Recognition of a Nudix hydrolase domain by a designed nanobody

The target is a Nudix hydrolase domain-containing protein from Eubacteriales.

Target sequence: MRSGFALAAKAVIVNGDKVLLLKRSENEMKTSLLYKNEAWDLPGGSIRFHENCTEGLLREITEETSVKVKIVKPLGIFDVIKNQLHMTICTYLCIYKGGEVLLSDEHDAYFWLSIDDAEEMSVPRWILKDMKRAISEL

Starting nanobody, numbered sequentially along its chain: QVQLVESGGGLVQAGGSLRLSCAASGFTIRNYIMYWYRQAPGKEREWVAAIAPSSGYTEYADSVKGRFTISRDNAKNTVYLQMNSLKPEDTAVYYCYVYIGGSYWGQGTQVTVSA

Co-folded model of the target and the binder:
């Protein structure tokens, strides 16, 4: 099995004190190479070879949620290495600019959560960390 | 074995109310997010509501916010959906759902709202 590298971008989309979180569909949870059996997700995904990170991020946000955003700045970079795949993930602070959430087949629920609400819902600490950083940097 | 059994569906006139129940067995709901979904004829299944494990914190799809209330009774291992101000658009099969290392669905209960 050959090792691979990929780049993804994820968005912390802020509306007031709330952040848009997604629940992965059953099929997505079963087939994910890096996040098998993980229900929680941020909008975003893999960047195509010829896309800039922000171009790919906007495409993924539109495809997955139909919401409109303004990308403000990067929040951080982290890596996930699993199953011979090295994914570098660039997380961006985004401001919600409008649109009703209309999900793709990759996700089947969505939540606008404050940090406190996300803790109540047992959102994983790696997402909570990004939410806290996003809110603090507004 | 994980099982979810919905009940309480039926025929109701627009503006009316129904209360659905989801009895869980084979696990305790205390530690899990519990969900309601629905599927109208000819449409994709859609999320309706979710309730947090211990605190009772809830979230709703925009289409039902203010009209529907999800609740839980951990002692009875049961989740409820109170549906008020029902509209014909709420006509669907309603499903209880939980994710516990895998997806588990109930068999559903039919809700029909007549004009």
């Amino acid at each position: 099995m050959r090792s691979g590298f990929a780049l993804a971008a994820k968005a912390v989309i802020v509306n007031g004190d709330k952040v848009l979180l997604l629940k992965r569909s059953e099929n997505e949870m079963k087939t994910s190479l890096l996040y098998k059996n993980e229900a929680w997700d941020l909008p975003g995904g893999s960047i195509r070879f010829h896309e800039n990170c922000t171009e790919g991020l906007l495409r993924e946000i539109t495809e997955e949620t139909s919401v409109k955003v303004k990308i403000v700045k990067p929040l951080g970079i982290f890596d996930v290495i699993k199953n011979q795949l090295h994914m570098t993930i660039c997380t961006y602070l985004c401001i919600y600019k409008g649109g009703e959430v209309l999900l793709s087949d990759e996700h089947d629920a969505y939540f606008w959560l404050s940090i406190d609400d996300a803790e109540e819902m047992s959102v994983p600490r790696w997402i909570l960390k990004d939410m806290k950083r996003a809110i603090s940097e507004l | 074995q994980v099982q979810l059994v919905e009940s309480g569906g039926g025929l109701v006139q627009a503006g009316g109310s129904l209360r659905l129940s989801c009895a869980a067995s084979g696990f305790t709901i205390r530690n899990y997010i519990m969900y309601w979904y629905r599927q109208a004829p000819g449409k994709e299944r859609e999320w309706v509501a979710a309730i947090a494990p211990s605190s009772g914190y809830t979230e709703y799809a925009d289409s039902v916010k203010g009209r529907f209330t999800i609740s839980r009774d951990n002692a009875k291992n049961t989740v409820y959906l109170q549906m008020n101000s029902l509209k014909p658009e709420d006509t669907a099969v309603y499903y209880c759902y939980v994710y516990i290392g895998g997806s588990y669905w109930g068999q559903g209960t039919q809700v029909t709202v007549s004009a």

All structures and binding effects described here are computed predictions, not experimental findings.

The first trial takes the starting nanobody as the template, the best design so far, and makes the CDR2 mutations p.Pro53Lys and p.Glu59Ser. Pro53 grazes target Glu120 and Ser122, while Glu59 rests against target Phe111 and Leu113. Predicted binding strength is far lower than for the template. No reliable binding arrangement emerges, so contacts cannot explain the loss.

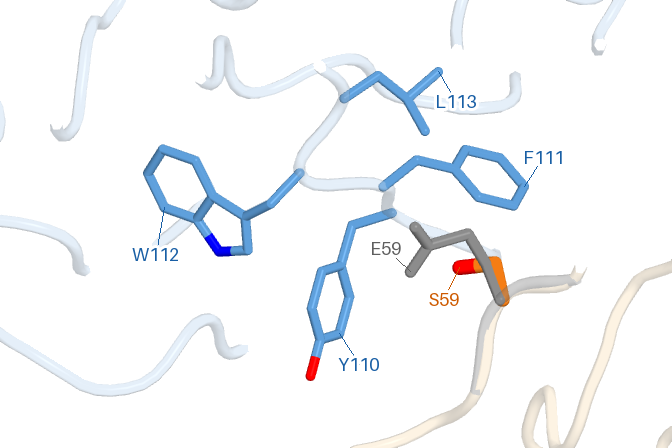
Mutation p.Glu59Ser is overlaid on the template's pose near target Phe111 and Leu113, with the old side chain gray, the new one orange and target residues blue. Only one of the repeated predictions is pictured each time, with dashes for its possible hydrogen bonds; the text follows the consensus of the predictions, so the two can differ.

The second trial combines p.Tyr32Glu and p.Ile33Pro in CDR1 with p.Pro53Lys and p.Gly56Ser in CDR2. Ile33 lies against target Trp40 and Met121, Pro53 skims the surface, and Tyr32 and Gly56 make no lasting contact. With these mutations, modelled binding weakens sharply. The binder's placement becomes uncertain. Proline may distort the backbone at position 33, but its effect is not isolated.

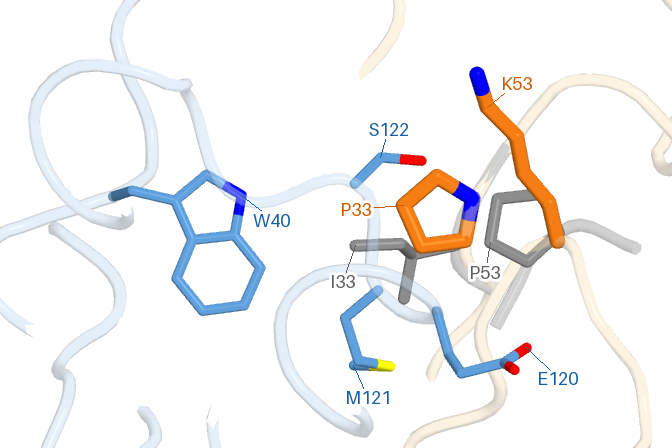
Mutations p.Ile33Pro and p.Pro53Lys are overlaid on the template's pose beside target Trp40, Glu120 and Met121.

The third trial pairs p.Pro53Lys with p.Tyr97Gln in CDR3, where the tyrosine leans on target Lys23 and hydrogen-bonds to it. The pair appears highly detrimental to predicted binding. Again there is no dependable complex to inspect. Lys53 is common to the losses so far, although it has never been the only change.

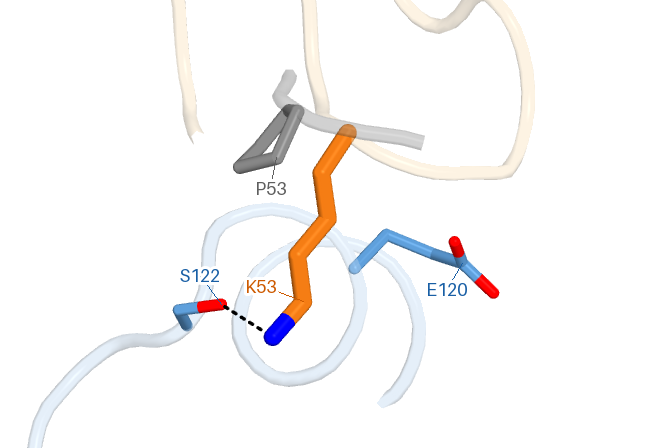
Mutation p.Pro53Lys is shown with target Glu120 and Ser122.

The fourth trial makes p.Ala52Met and p.Ser55Lys in CDR2. Ala52 touches target Met121, and Ser55 hydrogen-bonds to target Glu120. Following these mutations, the complex shows severely impaired computed binding. Its geometry is unresolved. A lysine might be expected to suit the nearby glutamate, but the longer side chains may crowd the loop.

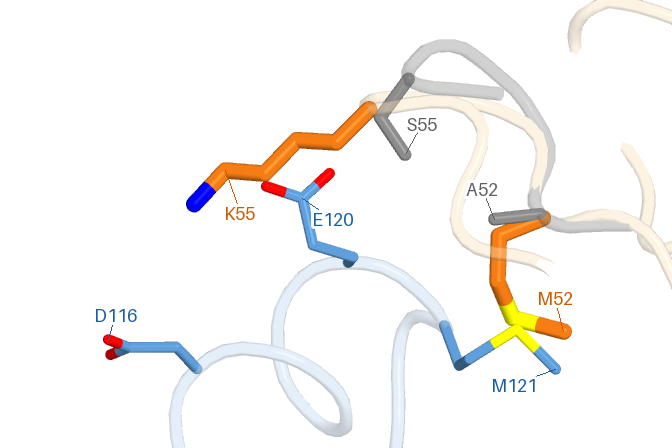
Mutations p.Ala52Met and p.Ser55Lys are overlaid on the template's pose near target Asp116, Glu120 and Met121.

The fifth trial joins p.Ile29Val, at a CDR1 site without steady target contact, to p.Ser55Asp, which replaces the serine bonded to target Glu120. Carrying both, the binder is predicted to bind far worse than the template. It finds no trustworthy pose. Repulsion between the aspartate and Glu120 is a plausible contributor.

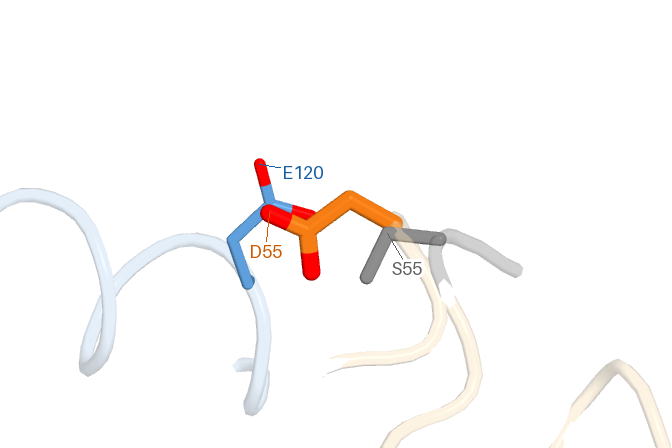
Mutation p.Ser55Asp is overlaid on the template's pose beside target Glu120.

The sixth trial, still on the starting design, introduces p.Ile29Phe, p.Ile33Val, p.Gly56Ser and p.Glu59Ser. Of the old residues, only Ile33 and Glu59 engage the target, the former at Trp40 and Met121 and the latter at Phe111 and Leu113. Predicted binding strength is higher than for the template, and this variant becomes the new template.

Val33 keeps only Met121, Ser59 keeps only Phe111, Ser56 brushes target Glu120, and Phe29 has no steady partner. A hydrogen bond to Glu120 passes from binder Ser55 to Ser54, and binder Ser103 gains one to target Glu26. Binder Tyr57 loses its bond to target Asp117, and binder Trp47 its contact with target Tyr110. Smaller side chains at 33 and 59 may let the loops settle better, but no single mutation can be credited.

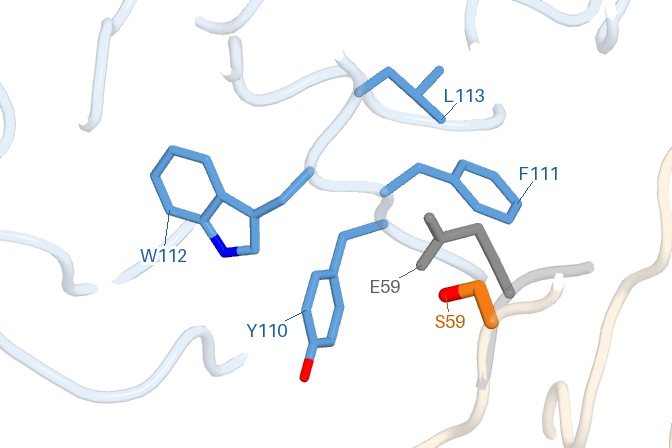
Mutation p.Glu59Ser is shown against target Tyr110, Phe111, Trp112 and Leu113.

The seventh trial makes p.Tyr57Trp in CDR2, where the tyrosine lies across target Leu113, Asp117 and Met121. With this mutation, computed binding weakens greatly. The variant cannot be placed with confidence. The larger indole probably fits poorly at this meeting of target strand and helix.

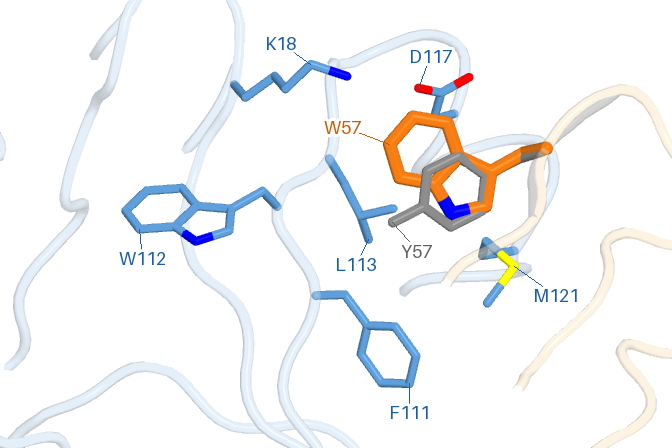
Mutation p.Tyr57Trp is overlaid on the template's pose near target Phe111, Leu113, Asp117 and Met121.

The eighth trial combines p.Val33Ile, p.Ala52Leu, p.Ser56Gly and p.Tyr99Phe. Val33 touches target Met121, Ala52 and Ser56 adjoin target Glu120, and Tyr99 in CDR3 contacts target Met29 and Ala39 while hydrogen-bonding to the Asn37 backbone. The set appears strongly detrimental to modelled binding. Ile33 regains target Trp40, Gly56 loses touch, and Phe99 keeps its packing without the bond. Leu52 reaches target Phe111, Asp117 and Met121, but the binder shifts and its Trp47 leaves Phe111. Bulk at 52 may push it out of register, so new contacts need not mean a better fit.

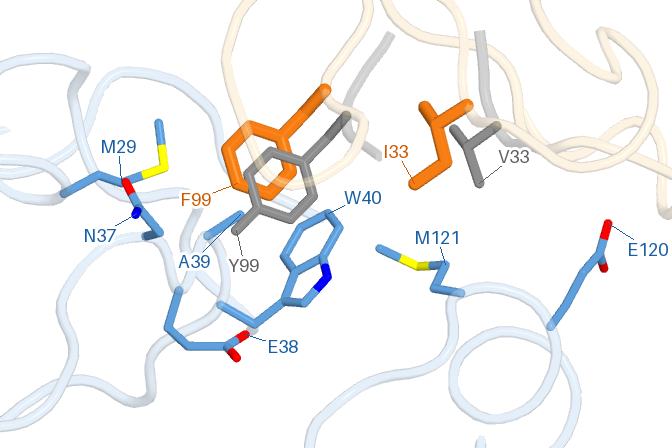
Mutations p.Tyr99Phe and p.Val33Ile are shown with target Met29, Asn37, Ala39, Trp40 and Met121.

The ninth trial makes p.Tyr57Leu and p.Tyr97Trp, replacing the ring on target Leu113, Asp117 and Met121 and the ring bonded to target Lys23. Following these mutations, the complex shows greatly impaired predicted binding. Leu57 misses Leu113, and Trp97 meets Lys23 without a hydrogen bond. Binder Trp47 recovers target Tyr110, while binder Tyr99 loses target Ala39. Both substitutions may contribute to the decline.

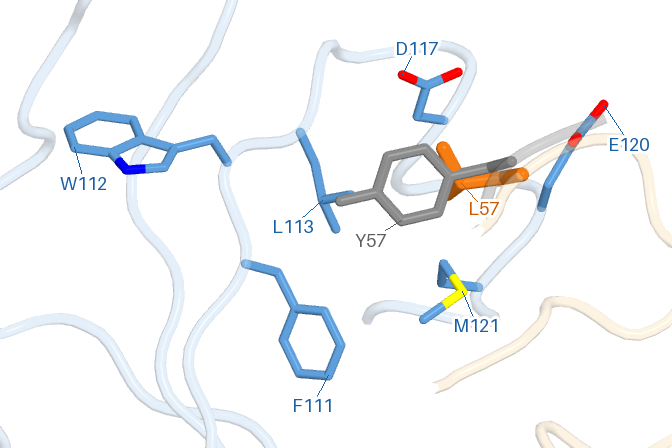
Mutation p.Tyr57Leu is shown among target Phe111, Leu113, Asp117 and Met121.

The tenth trial brings together p.Tyr35Ala, p.Ser54Thr, p.Tyr97Gly and p.Tyr99Phe. Tyr35 in CDR1 and Tyr97 both press on target Lys23, while Ser54 bonds to target Glu120 and Tyr99 to the target backbone at Asn37. Carrying these, the binder is expected to bind much worse than the template. Thr54 preserves its bond, but Ala35 and Gly97 lose contact, Phe99 moves onto Lys23, and binder Tyr37 loses its bond to that lysine. Stripping the rings from around Lys23 is a likely cause.

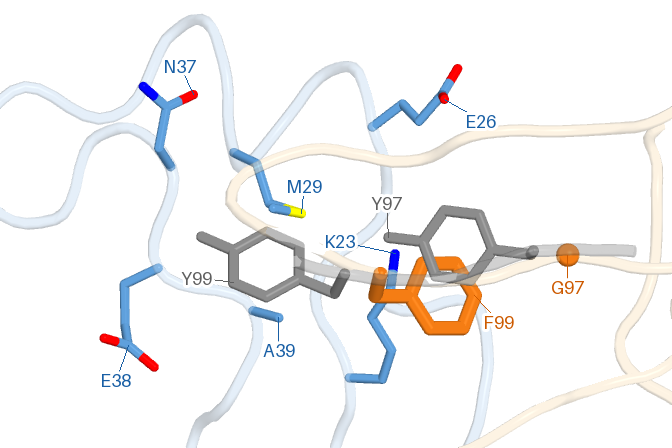
Mutations p.Tyr99Phe and p.Tyr97Gly are shown with target Lys23, Glu26, Met29 and Asn37.

The eleventh trial makes p.Tyr97Gln alone, removing a ring and hydroxyl that engage target Lys23. Predicted binding strength seems about level with the template, which is retained. Gln97 only grazes target Glu26. Binder Tyr35 now bonds to Lys23 in place of binder Tyr37, and binder Tyr99 leans on the lysine while giving up its bond to target Asn37. The neighbouring tyrosines apparently compensate.

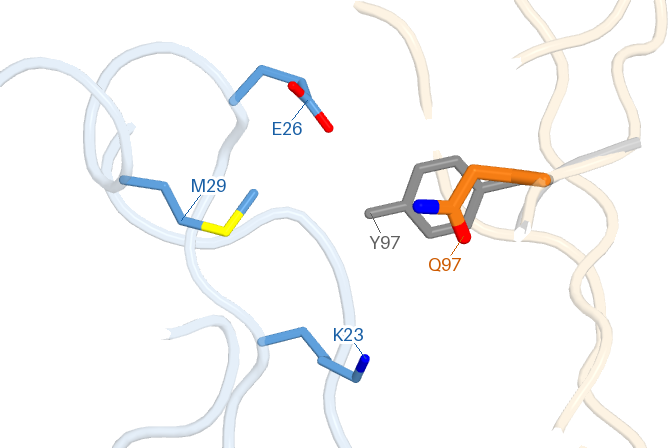
Mutation p.Tyr97Gln is shown near target Lys23, Glu26 and Met29.

The twelfth trial pairs p.Ser56His, at the fringe of target Glu120, with p.Tyr57Leu, over target Leu113, Asp117 and Met121. With this pair, modelled binding weakens. His56 stays as peripheral as the serine, and Leu57 again falls short of Leu113. The repeated loss suggests that leucine lacks the reach of the tyrosine ring.

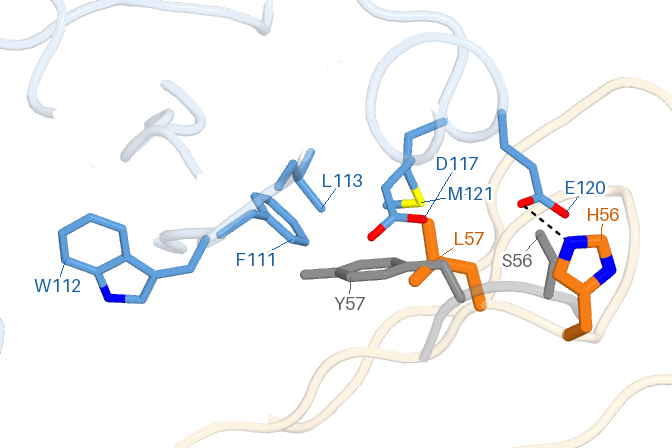
Mutations p.Tyr57Leu and p.Ser56His are shown with target Leu113, Asp117, Glu120 and Met121.

The thirteenth trial makes p.Tyr35His, changing a CDR1 ring that lies against target Lys23. The mutation appears detrimental to computed binding. His35 leaves the lysine and scarcely reaches target Phe111. The smaller, more polar ring is probably a poorer surface for the lysine's hydrocarbon stem.

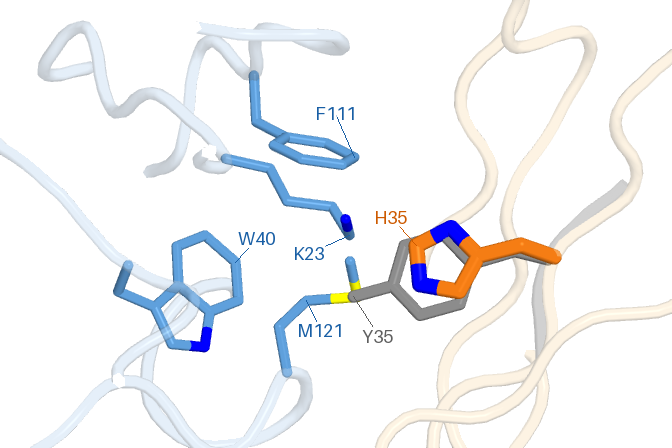
Mutation p.Tyr35His is shown among target Lys23, Trp40, Phe111 and Met121.

The fourteenth trial combines p.Pro53Lys with p.Ile100Arg in CDR3. Pro53 lightly touches target Glu120, and Ile100 has no stable partner on the target. Following these mutations, the complex shows improved predicted binding, and both enter the template. Lys53 lies against Glu120 and forms a backbone-to-backbone hydrogen bond with it, binder Ala52 gains target Met121, and Arg100 makes no steady contact. Replacing proline frees a backbone NH, which may explain the gain, although an effect of Arg100 cannot be excluded. The earlier losses involving Lys53 suggest that its value depends on the surrounding sequence.

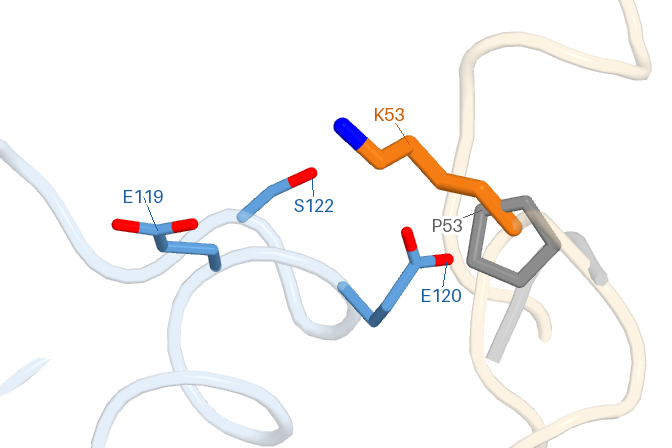
Mutation p.Pro53Lys is shown beside target Glu119, Glu120 and Ser122.

The fifteenth trial makes p.Val33Ile, restoring the starting residue where valine touches target Met121. Carrying it, the binder is predicted to bind far worse than the template. No credible pose remains to reveal why, but this template may have no room for even one extra methylene group there.

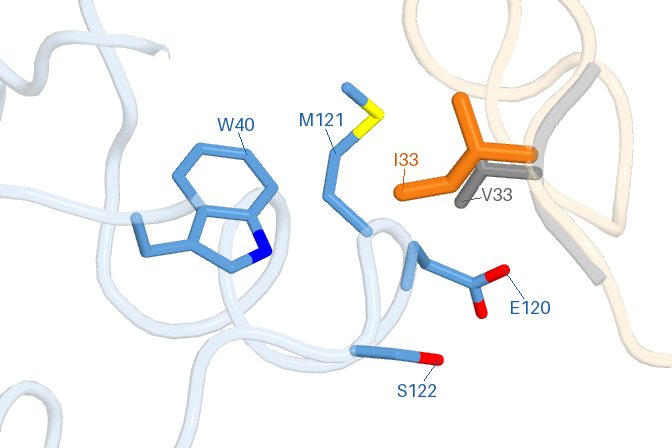
Mutation p.Val33Ile is overlaid on the template's pose near target Trp40 and Met121.

The sixteenth trial makes p.Tyr99Leu. The tyrosine spreads over target Met29, Asn37, Glu38 and Ala39, hydrogen-bonding to the backbone of Asn37 and Ala39. Predicted binding strength is higher than for the template, and the mutation is kept. Leu99 touches only Ala39, and binder Tyr97 loses its bond to target Lys23. These reduced contacts do not explain the improvement.

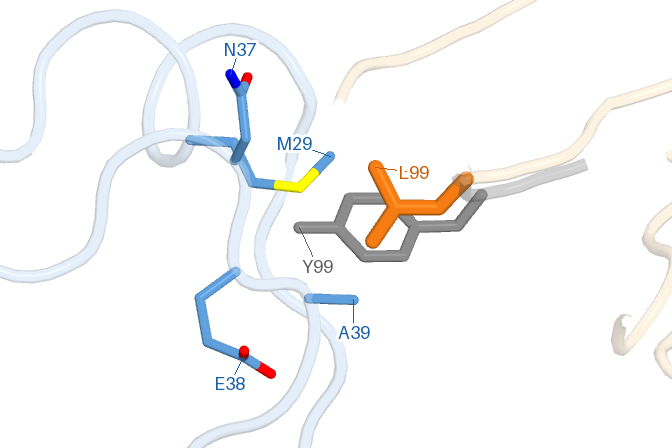
Mutation p.Tyr99Leu is shown with target Met29, Asn37, Glu38 and Ala39.

The best design overall carries p.Ile29Phe, p.Ile33Val, p.Pro53Lys, p.Gly56Ser, p.Glu59Ser, p.Tyr99Leu and p.Ile100Arg. It is predicted to bind far better than the starting nanobody, through a confidently modelled interface.

Final sequence: QVQLVESGGGLVQAGGSLRLSCAASGFTFRNYVMYWYRQAPGKEREWVAAIAKSSSYTSYADSVKGRFTISRDNAKNTVYLQMNSLKPEDTAVYYCYVLRGGSYWGQGTQVTVSA

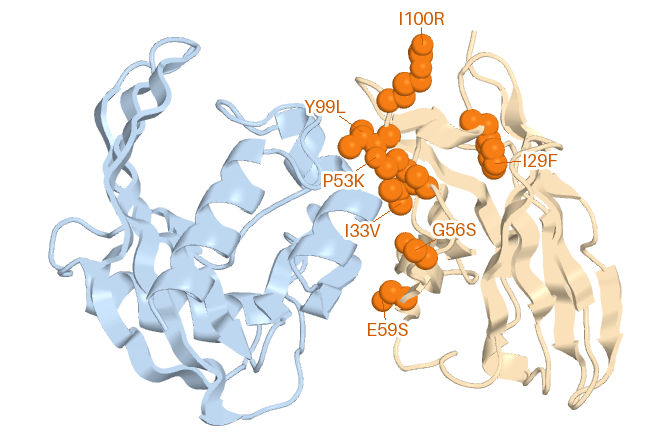
The whole final complex is shown with the target pale blue, the binder pale orange and side chains that differ from the start as orange spheres.

The predictions favor a binder that closely covers the target's hydrophobic patch of Phe111, Leu113 and Met121. Binder Tyr57 spans it, supported by framework Trp47 and the compact Val33, Ala50, Ala52 and Ser59. Tryptophan at 57 and isoleucine at 33 are each disfavored alone, while leucine at 57 and larger residues at 52 occur only in losing combinations. Beside the patch, target Glu120 is suited by a non-proline backbone at binder position 53, as with lysine in the final context, and a small hydroxyl side chain at 54. Neither charge tried at 55 finds support.

Around target Lys23, the predictions favor tyrosines at binder positions 35 and 37, the latter also bonding to target Asp108. Position 97 can accept glutamine, but histidine at 35 is disfavored, as is a combination that strips the rings from both 35 and 97. Binder Asp62 and Ser103 add hydrogen bonds to target Tyr110 and Glu26 respectively, and leucine is preferred to tyrosine at binder position 99. Overall, modelled binding appears to depend more on side chains that fit than on extra bulk or extra contacts.